# An antibody Fv against an M48 family metallopeptidase

The site on this M48 family metallopeptidase from Eggerthellaceae posed a mixed chemical problem. Its loops offered backbone groups in need of precisely placed hydrogen-bond partners, while its helices set nonpolar side chains among charged ones. An antibody Fv had to accommodate both. Every structure and binding effect described here was predicted by computation, not measured.

Target sequence: MVEACVPPLVAAWEPIMGVRAGRLAYRNMTSRWGSCQPATGRICINVRLALYPPECLEYVVVHELCHLRERGHGQRFKDLMDTYMPDWRERRAKLR

Starting heavy and light variable domains: VH: EVKLEESGGGLVQPGGSMKLSCVASGFTFNPYTMNWVRQSPEKGLEWVAEILPGPKSSVTYYAESVKGRFTISSDKSKRSVYLQMNNLRAEDTGIYFCSLFLEGFLYWGQGTLVTVSS VL: QAVVTQESALTTSPGETVTLTCRSSTGADIARRFVNWVQEKPDHLFTGLIGGTSNRMPGVPARFSGSLIGDKAALTITGAQTDDEAIYFCALQISVEWVFGGGTKLTVL

Folding the sequences together gives this model.
């Protein structure tokens, strides 16, 4: 489910955000919804996102893509997220 | 058919002020960002300012060389972006371009010349 | 702070293939960001050529192509013409800031 949904989301968001992801990986993760290695562009998405509304998966994809532009979660990261996904905080809240 | 049209350039004395305008059309969807970029013989192309359209208010970023002197702003209803330039210096002389980043492409206007000379 | 580096000048001849390169000093930025190529002709006439690293903008001749070669972005002109004599800039966005290369002056003799 997640493995089939993520590649189309990445393809749609890459030109919008001006970034290029590397390898995509899918894992059952205990402490994170996703991760990004900025140098390689490797993005890992938690398969447990299949248990949540589809907008949560999209949020995590955009969040990890955003790390290709801004590594931290400071003000610049939040400004980029506000630009690309204005409701990202609402989507994040559904993940608890 | 994205179109960008700058205006407002001209001759101004050091220490003076000037406001540039840019009207953008031909796009209606997907997030975008708007920028001012200037060109001079000494420095080539130099990014000046960026405006990010936020959900409630716009967020702005500036090159260090213009912080405190220049202000980028927008009128979303007119799809216009402005650059208020104060305390102008000779090194601010150049051709000022409005640019738009949309879906992986950087679009350019025709430029407006700003000359800061006594 | 990112620095984008281009060749300062290159010379080619009509009909030849020439490749201009663009690299960033801050690691793999070129591979992770969309690179834009812009042509400047006399009297400050700027024309976008390539966006998304490899996508030609509408109206750009097919002899222009963009690619990645190793850790660099490349603009290749296959069959250069005298009208291609110009200055070529690459650009990429780092976080929220745009960074431009110094430009490559291409001479076609």
């Amino acid at each position: 489910m997640v493995e089939a949904c993520v590649p189309p989301l990445v393809a749609a968001w890459e030109p919008i955000m001006g970034v290029r992801a590397g390898r995509l990986a899918y894992r059952n993760m205990t402490s994170r919804w996703g991760s990004c290695q900025p140098a390689t562009g490797r993005i890992c998405i938690n398969v447990r996102l299949a248990l949540y509304p589809p907008e949560c998966l999209e949020y995590v994809v955009v969040h990890e893509l955003c790390h290709l532009r801004e590594r931290g979660h400071g003000q610049r990261f939040k400004d980029l997220m506000d630009t690309y996904m204005p409701d990202w905080r609402e989507r994040r809240a559904k993940l608890r | 058919e994205v179109k960008l049209e700058e205006s407002g350039g001209g001759l101004v004395q050091p220490g003076g002020s000037m406001k540039l305008s840019c009207v953008a059309s031909g796009f209606t969807f997907n997030p975008y960002t708007m920028n001012w970029v200037r060109q001079s013989p000494e420095k080539g192309l130099e990014w000046v300012a960026e405006i990010l359209p936020g959900p409630k208010s716009s967020v702005t970023y500036y090159a260090e060389s213009v912080k405190g002197r220049f202000t980028i702003s927008s009128d979303k209803s007119k799809r216009s972006v402005y650059l208020q330039m104060n305390n102008l210096r000779a090194e601010d002389t150049g051709i000022y371009f409005c640019s738009l980043f949309l879906e992986g492409f950087l679009y350019w206007g025709q430029g407006t010349l700003v000359t800061v000379s006594s | 702070q990112a620095v984008v580096t281009q060749e300062s000048a290159l010379t080619t001849s009509p009909g030849e293939t020439v490749t201009l390169t663009c690299r960033s000093s801050t690691g793999a930025d070129i591979a992770r960001r969309f690179v834009n190529w812009v042509q400047e002709k006399p009297d400050h006439l700027f024309t976008g050529l390539i966006g998304g690293t490899s996508n030609r903008m509408p109206g750009v001749p097919a002899r222009f192509s963009g690619s990645l070669i190793g850790d660099k972005a490349a603009l290749t002109i296959t069959g250069a013409q005298t009208d291609d004599e110009a200055i070529y800039f690459c650009a990429l966005q780092i976080s929220v800031e745009w960074v431009f290369g110094g430009g490559t002056k291409l001479t076609v003799l």

Residues are numbered sequentially along each chain, and the antibody's are marked heavy or light. The starting design served as the first lead, and each new design was built from the current lead and compared with it.

## CDR-L1 and its partners

Light F34K, in CDR-L1, made predicted affinity fall sharply. The phenylalanine had lain against target E14, P15, G18, V19 and R20, with its backbone hydrogen-bonded to that of G18. With lysine, no reliable pose emerged. A positive charge probably suited this largely nonpolar patch poorly, especially beside target R20.

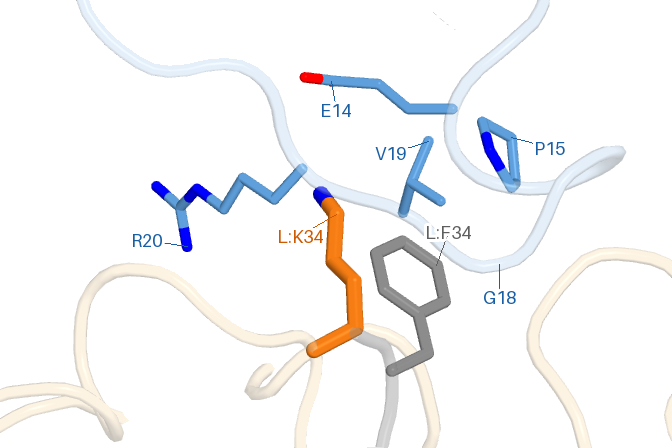
Light F34K near target E14, P15, G18, V19 and R20, with the old side chain gray, the new one orange and target residues blue. In every panel, a dashed line is a polar contact in that particular model; the discussion ignores those that don't recur across predictions.

Predicted affinity also fell steeply with light R32E. This CDR-L1 arginine had made a backbone-to-backbone hydrogen bond with target R20, and had both rested on target T40 and bonded to its backbone. The variant could not be placed with confidence. A carboxylate may have been unwelcome among the loop's backbone carbonyls, to which it cannot donate hydrogen bonds.

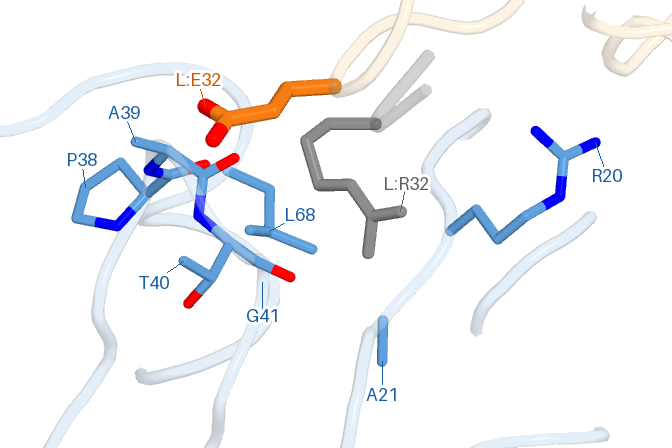
Light R32E laid onto the earlier design's pose, with target R20, P38, T40 and G41.

Light F34V left predicted affinity about the same, so the starting design remained the lead. Valine kept the backbone bond to target G18 and packed against G18 and V19, although it covered less surface and the bonds from light G52 and T53 to target R20 disappeared. An aromatic ring was evidently dispensable, which suggested that lysine's difficulty had been its charge.

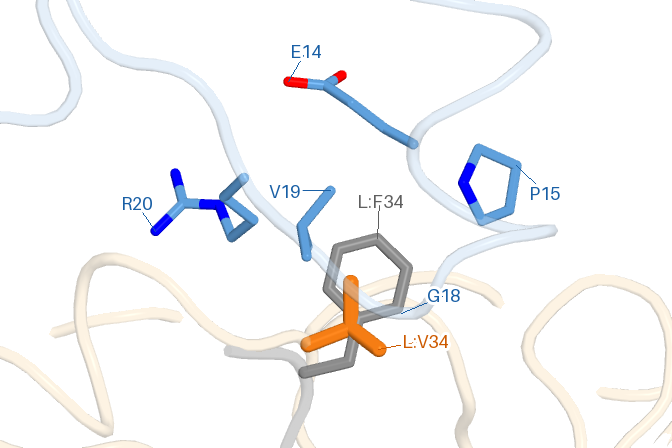
Light F34V beside target P15, G18, V19 and R20.

Pairing heavy E103V in CDR-H3 with light R33Y in CDR-L1 brought a large fall in predicted affinity. The glutamate had only grazed target P15 and I16, whereas the arginine had hydrogen-bonded to the backbone of target L68 and lain against R69. No dependable pose was found. The arginine had more contacts to lose, but this design could not separate the two substitutions.

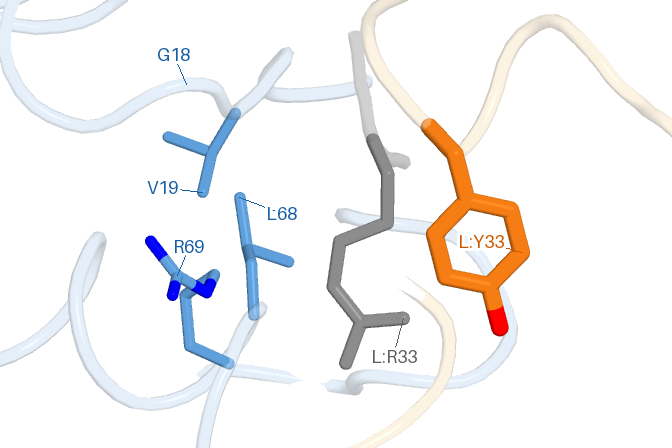
Light R33Y with target G18, V19, L68 and R69.

Predicted affinity rose when light F34Y was combined with light S95G, in CDR-L3, and this design became the current lead. Tyrosine packed on target P15 and G18, a smaller footprint than phenylalanine's. Glycine gave up the serine's hydrogen bonds to target R69 and E70 and merely brushed L68. These losses did not explain the gain, and neither substitution could be credited alone.

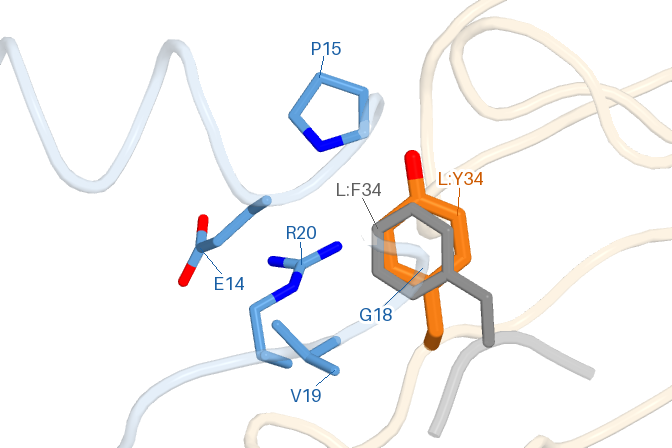
Light F34Y against target E14, P15, G18, V19 and R20.

## The CDR3 loops and the flanks of the site

With light G95L, predicted affinity fell. Where glycine had skimmed target L68, leucine made only glancing contact with P38 and L68. Meanwhile light R32 lost its packing on target G22, and light G52 its backbone bond to target R20. The extra bulk seemed to disturb neighbouring loops without finding a pocket.

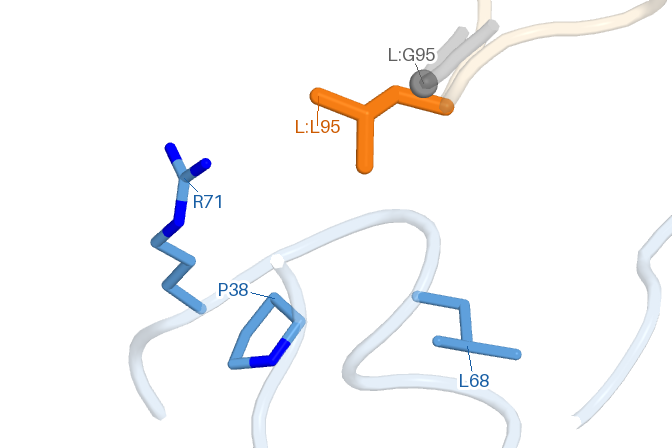
Light G95L near target P38, L68 and R71.

Heavy P31A, in CDR-H1, lowered predicted affinity. Proline had sat against target I16 and Y84, but alanine reached only Y84, and light R32 again parted from target G22. A methyl group was probably too small to span this nonpolar patch.

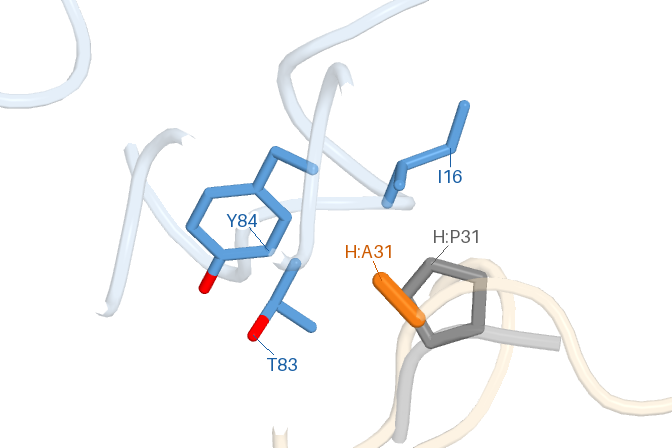
Heavy P31A beside target I16, T83 and Y84.

Heavy E103A made no appreciable difference to predicted affinity and was not kept. Glutamate's faint contact with target P15 and I16 shrank to P15 alone, while heavy K56 gained packing on target D82. The carboxylate appeared unnecessary, casting further suspicion on light R33Y in the earlier pair, although valine at heavy 103 was never tested alone.

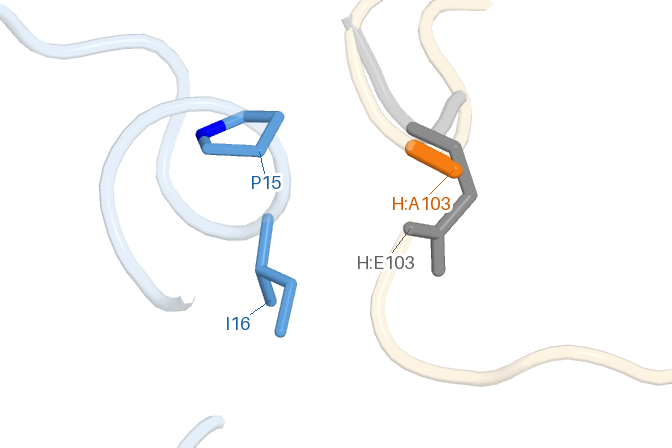
Heavy E103A next to target P15 and I16.

Predicted affinity held level with light T53I in CDR-L2 and light V96F in CDR-L3 together, and the lead was unchanged. Isoleucine packed on target R20, which threonine had scarcely reached in the current lead, while phenylalanine largely lost valine's packing on target R69. A backbone bond to R20 formed from light A31 as the one from light G52 vanished. Gains and losses may have cancelled.

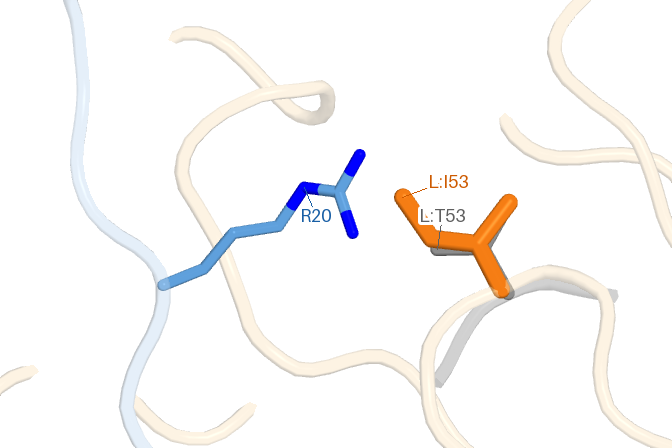
Light T53I beside target R20.

Light R32V was likewise neutral for predicted affinity and was set aside. In the current lead, arginine had packed on target G22, T40 and G41 and bonded to the T40 backbone; valine only brushed R20, A21, G22 and T40. Since those arginine contacts proved expendable here, the earlier fall with glutamate more likely reflected the added negative charge, though it arose in a different lead.

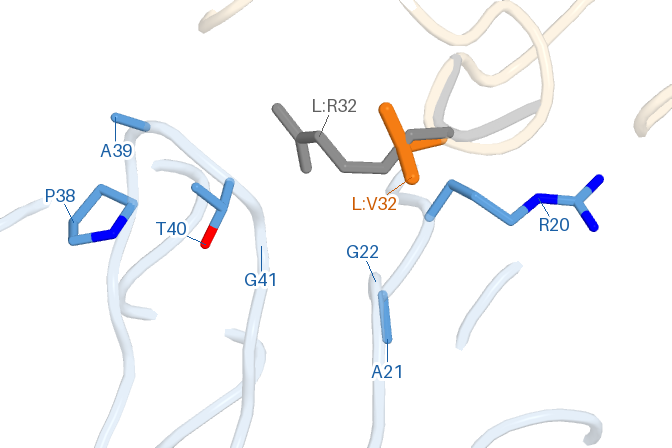
Light R32V with target R20, A21, G22, T40 and G41.

A sharp fall in predicted affinity followed heavy G104E, in CDR-H3. Glutamate retained glycine's backbone hydrogen bond to target P15 and even added packing there, while light R32 lost its bond to the target T40 backbone. The contacts did not account for so large a penalty. The loop may have needed glycine's conformational freedom, or been unable to house a charge there.

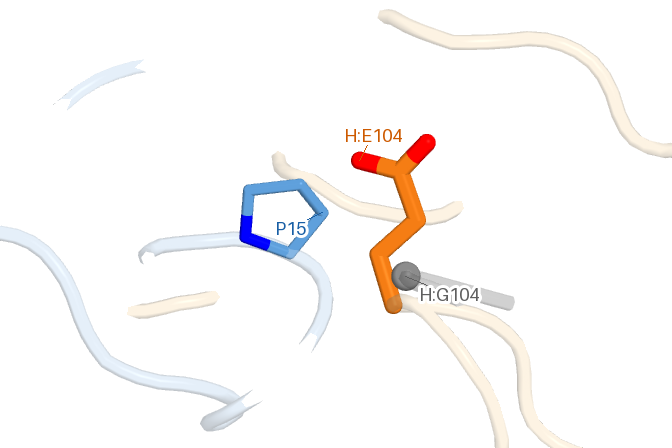
Heavy G104E against target P15.

Light W98R, in CDR-L3, raised predicted affinity and was carried forward in a new lead. Neither tryptophan nor arginine made lasting contact with the target. Elsewhere, light R32 gained a hydrogen bond to the backbone of target P38 and gave up packing on G22. The benefit was presumably indirect, perhaps through loop positioning or overall charge.

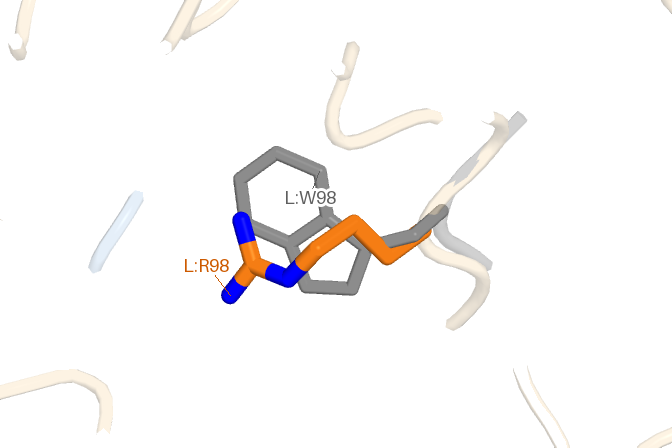
Light W98R, with no target residue close enough to be drawn.

## The helical face and the adjoining loops

Heavy P31I left predicted affinity essentially unchanged, and proline stayed. Isoleucine packed on target I16 and Y84 just as proline had. Taken with the alanine result, this suggested that nonpolar reach mattered more than proline's rigidity.

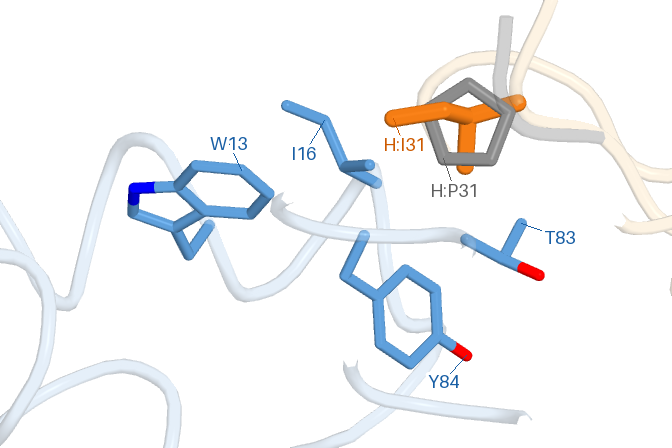
Heavy P31I near target W13, I16, T83 and Y84.

Heavy L52I, in CDR-H2, produced a rise in predicted affinity and gave the next lead. Leucine had packed on target T83 and Y84, whereas isoleucine packed on R69 and L80. The two are isomers, so shape was the likely cause: branching nearer the backbone may have fitted better against L80 and the aliphatic stem of R69.

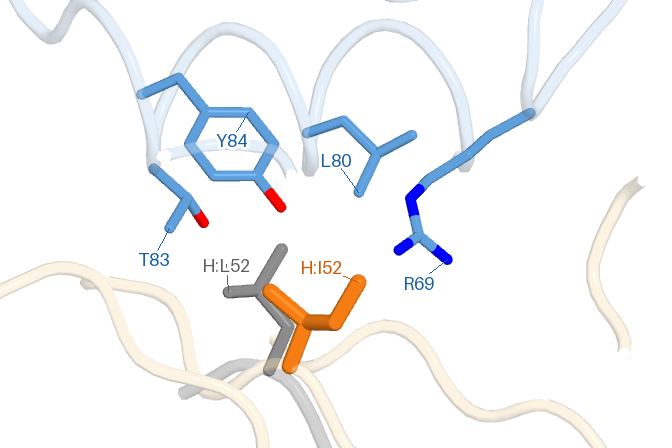
Heavy L52I among target R69, L80, T83 and Y84.

Predicted affinity hardly moved with light E97V, which was not adopted. Neither residue at this CDR-L3 position held any persistent contact with the target, consistent with a side chain outside the interface.

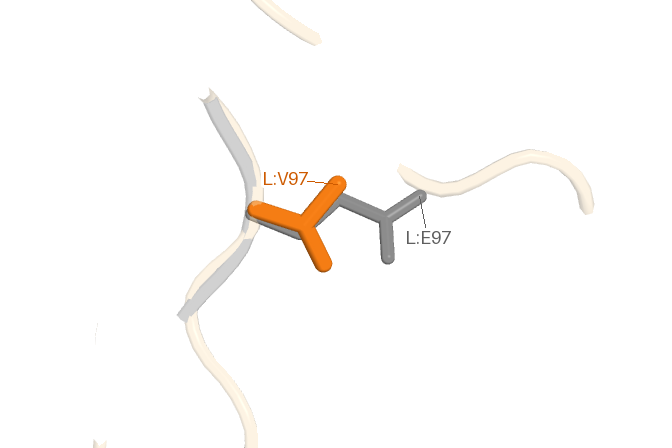
Light E97V, with no target residue near enough to be shown.

Heavy I52P sent predicted affinity down steeply. Isoleucine had rested on target R69 and L80, but the proline variant yielded no trustworthy pose. Unlike leucine and isoleucine, proline lacks a backbone NH and restricts the chain's geometry, so it may have distorted CDR-H2 as well as shortening the side chain's reach.

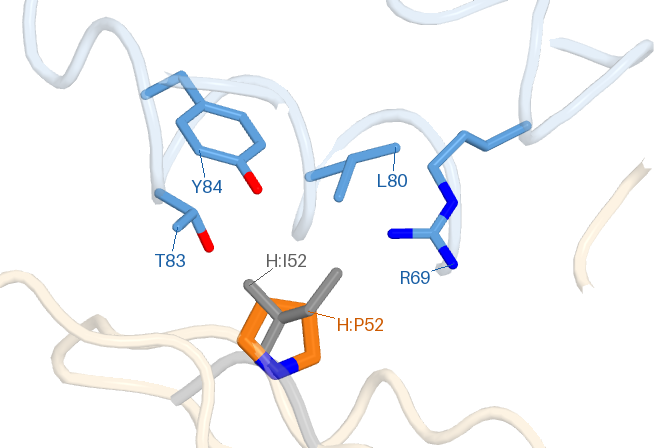
Heavy I52P with target R69, L80, T83 and Y84.

## What the target asked of a binder

The best design carried light F34Y, S95G and W98R together with heavy L52I. Its predicted affinity was far above that of the start, and its interface was modelled with confidence.

Final heavy and light variable domains: VH: EVKLEESGGGLVQPGGSMKLSCVASGFTFNPYTMNWVRQSPEKGLEWVAEIIPGPKSSVTYYAESVKGRFTISSDKSKRSVYLQMNNLRAEDTGIYFCSLFLEGFLYWGQGTLVTVSS VL: QAVVTQESALTTSPGETVTLTCRSSTGADIARRYVNWVQEKPDHLFTGLIGGTSNRMPGVPARFSGSLIGDKAALTITGAQTDDEAIYFCALQIGVERVFGGGTKLTVL

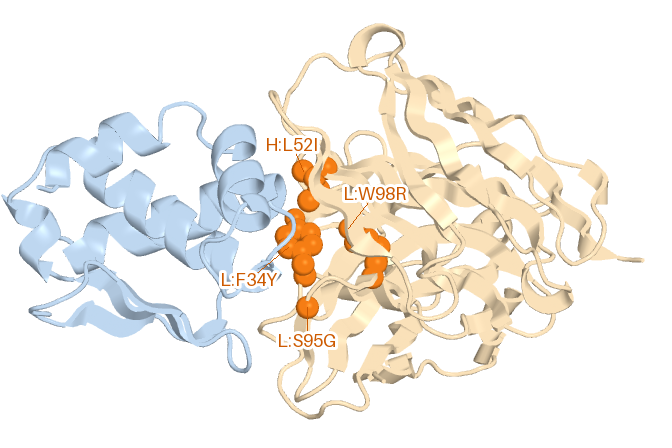
The final complex, with the target pale blue, the binder pale orange and side chains that differ from the start as orange spheres.

Along target E14 to R20, the predictions favored an uncharged side chain at light 34, with tyrosine in the best design, and glycine at heavy 104, whose backbone bonded to target P15. Heavy F101 covered target G18, and light A31, G52 and T53 hydrogen-bonded to target R20. Light R32 engaged target T40, although valine was tolerated in its place.

On the helical face, the predictions favored nonpolar side chains of suitable shape: proline or isoleucine at heavy 31 against target I16 and Y84, and isoleucine at heavy 52 against target R69 and L80. R69 also formed a salt bridge with heavy E50 and packed against light V96, while heavy P55 and V59 lay along the helix bearing target D79 to T83. In CDR-L3, glycine was preferred to leucine at light 95, and arginine to tryptophan at light 98 despite its lack of direct contact.

The predictions argued most strongly against lysine at light 34, glutamate at light 32 or heavy 104, proline at heavy 52, and the pairing of light R33Y with heavy E103V. Extra bulk at light 95 and too small a side chain at heavy 31 were also best avoided.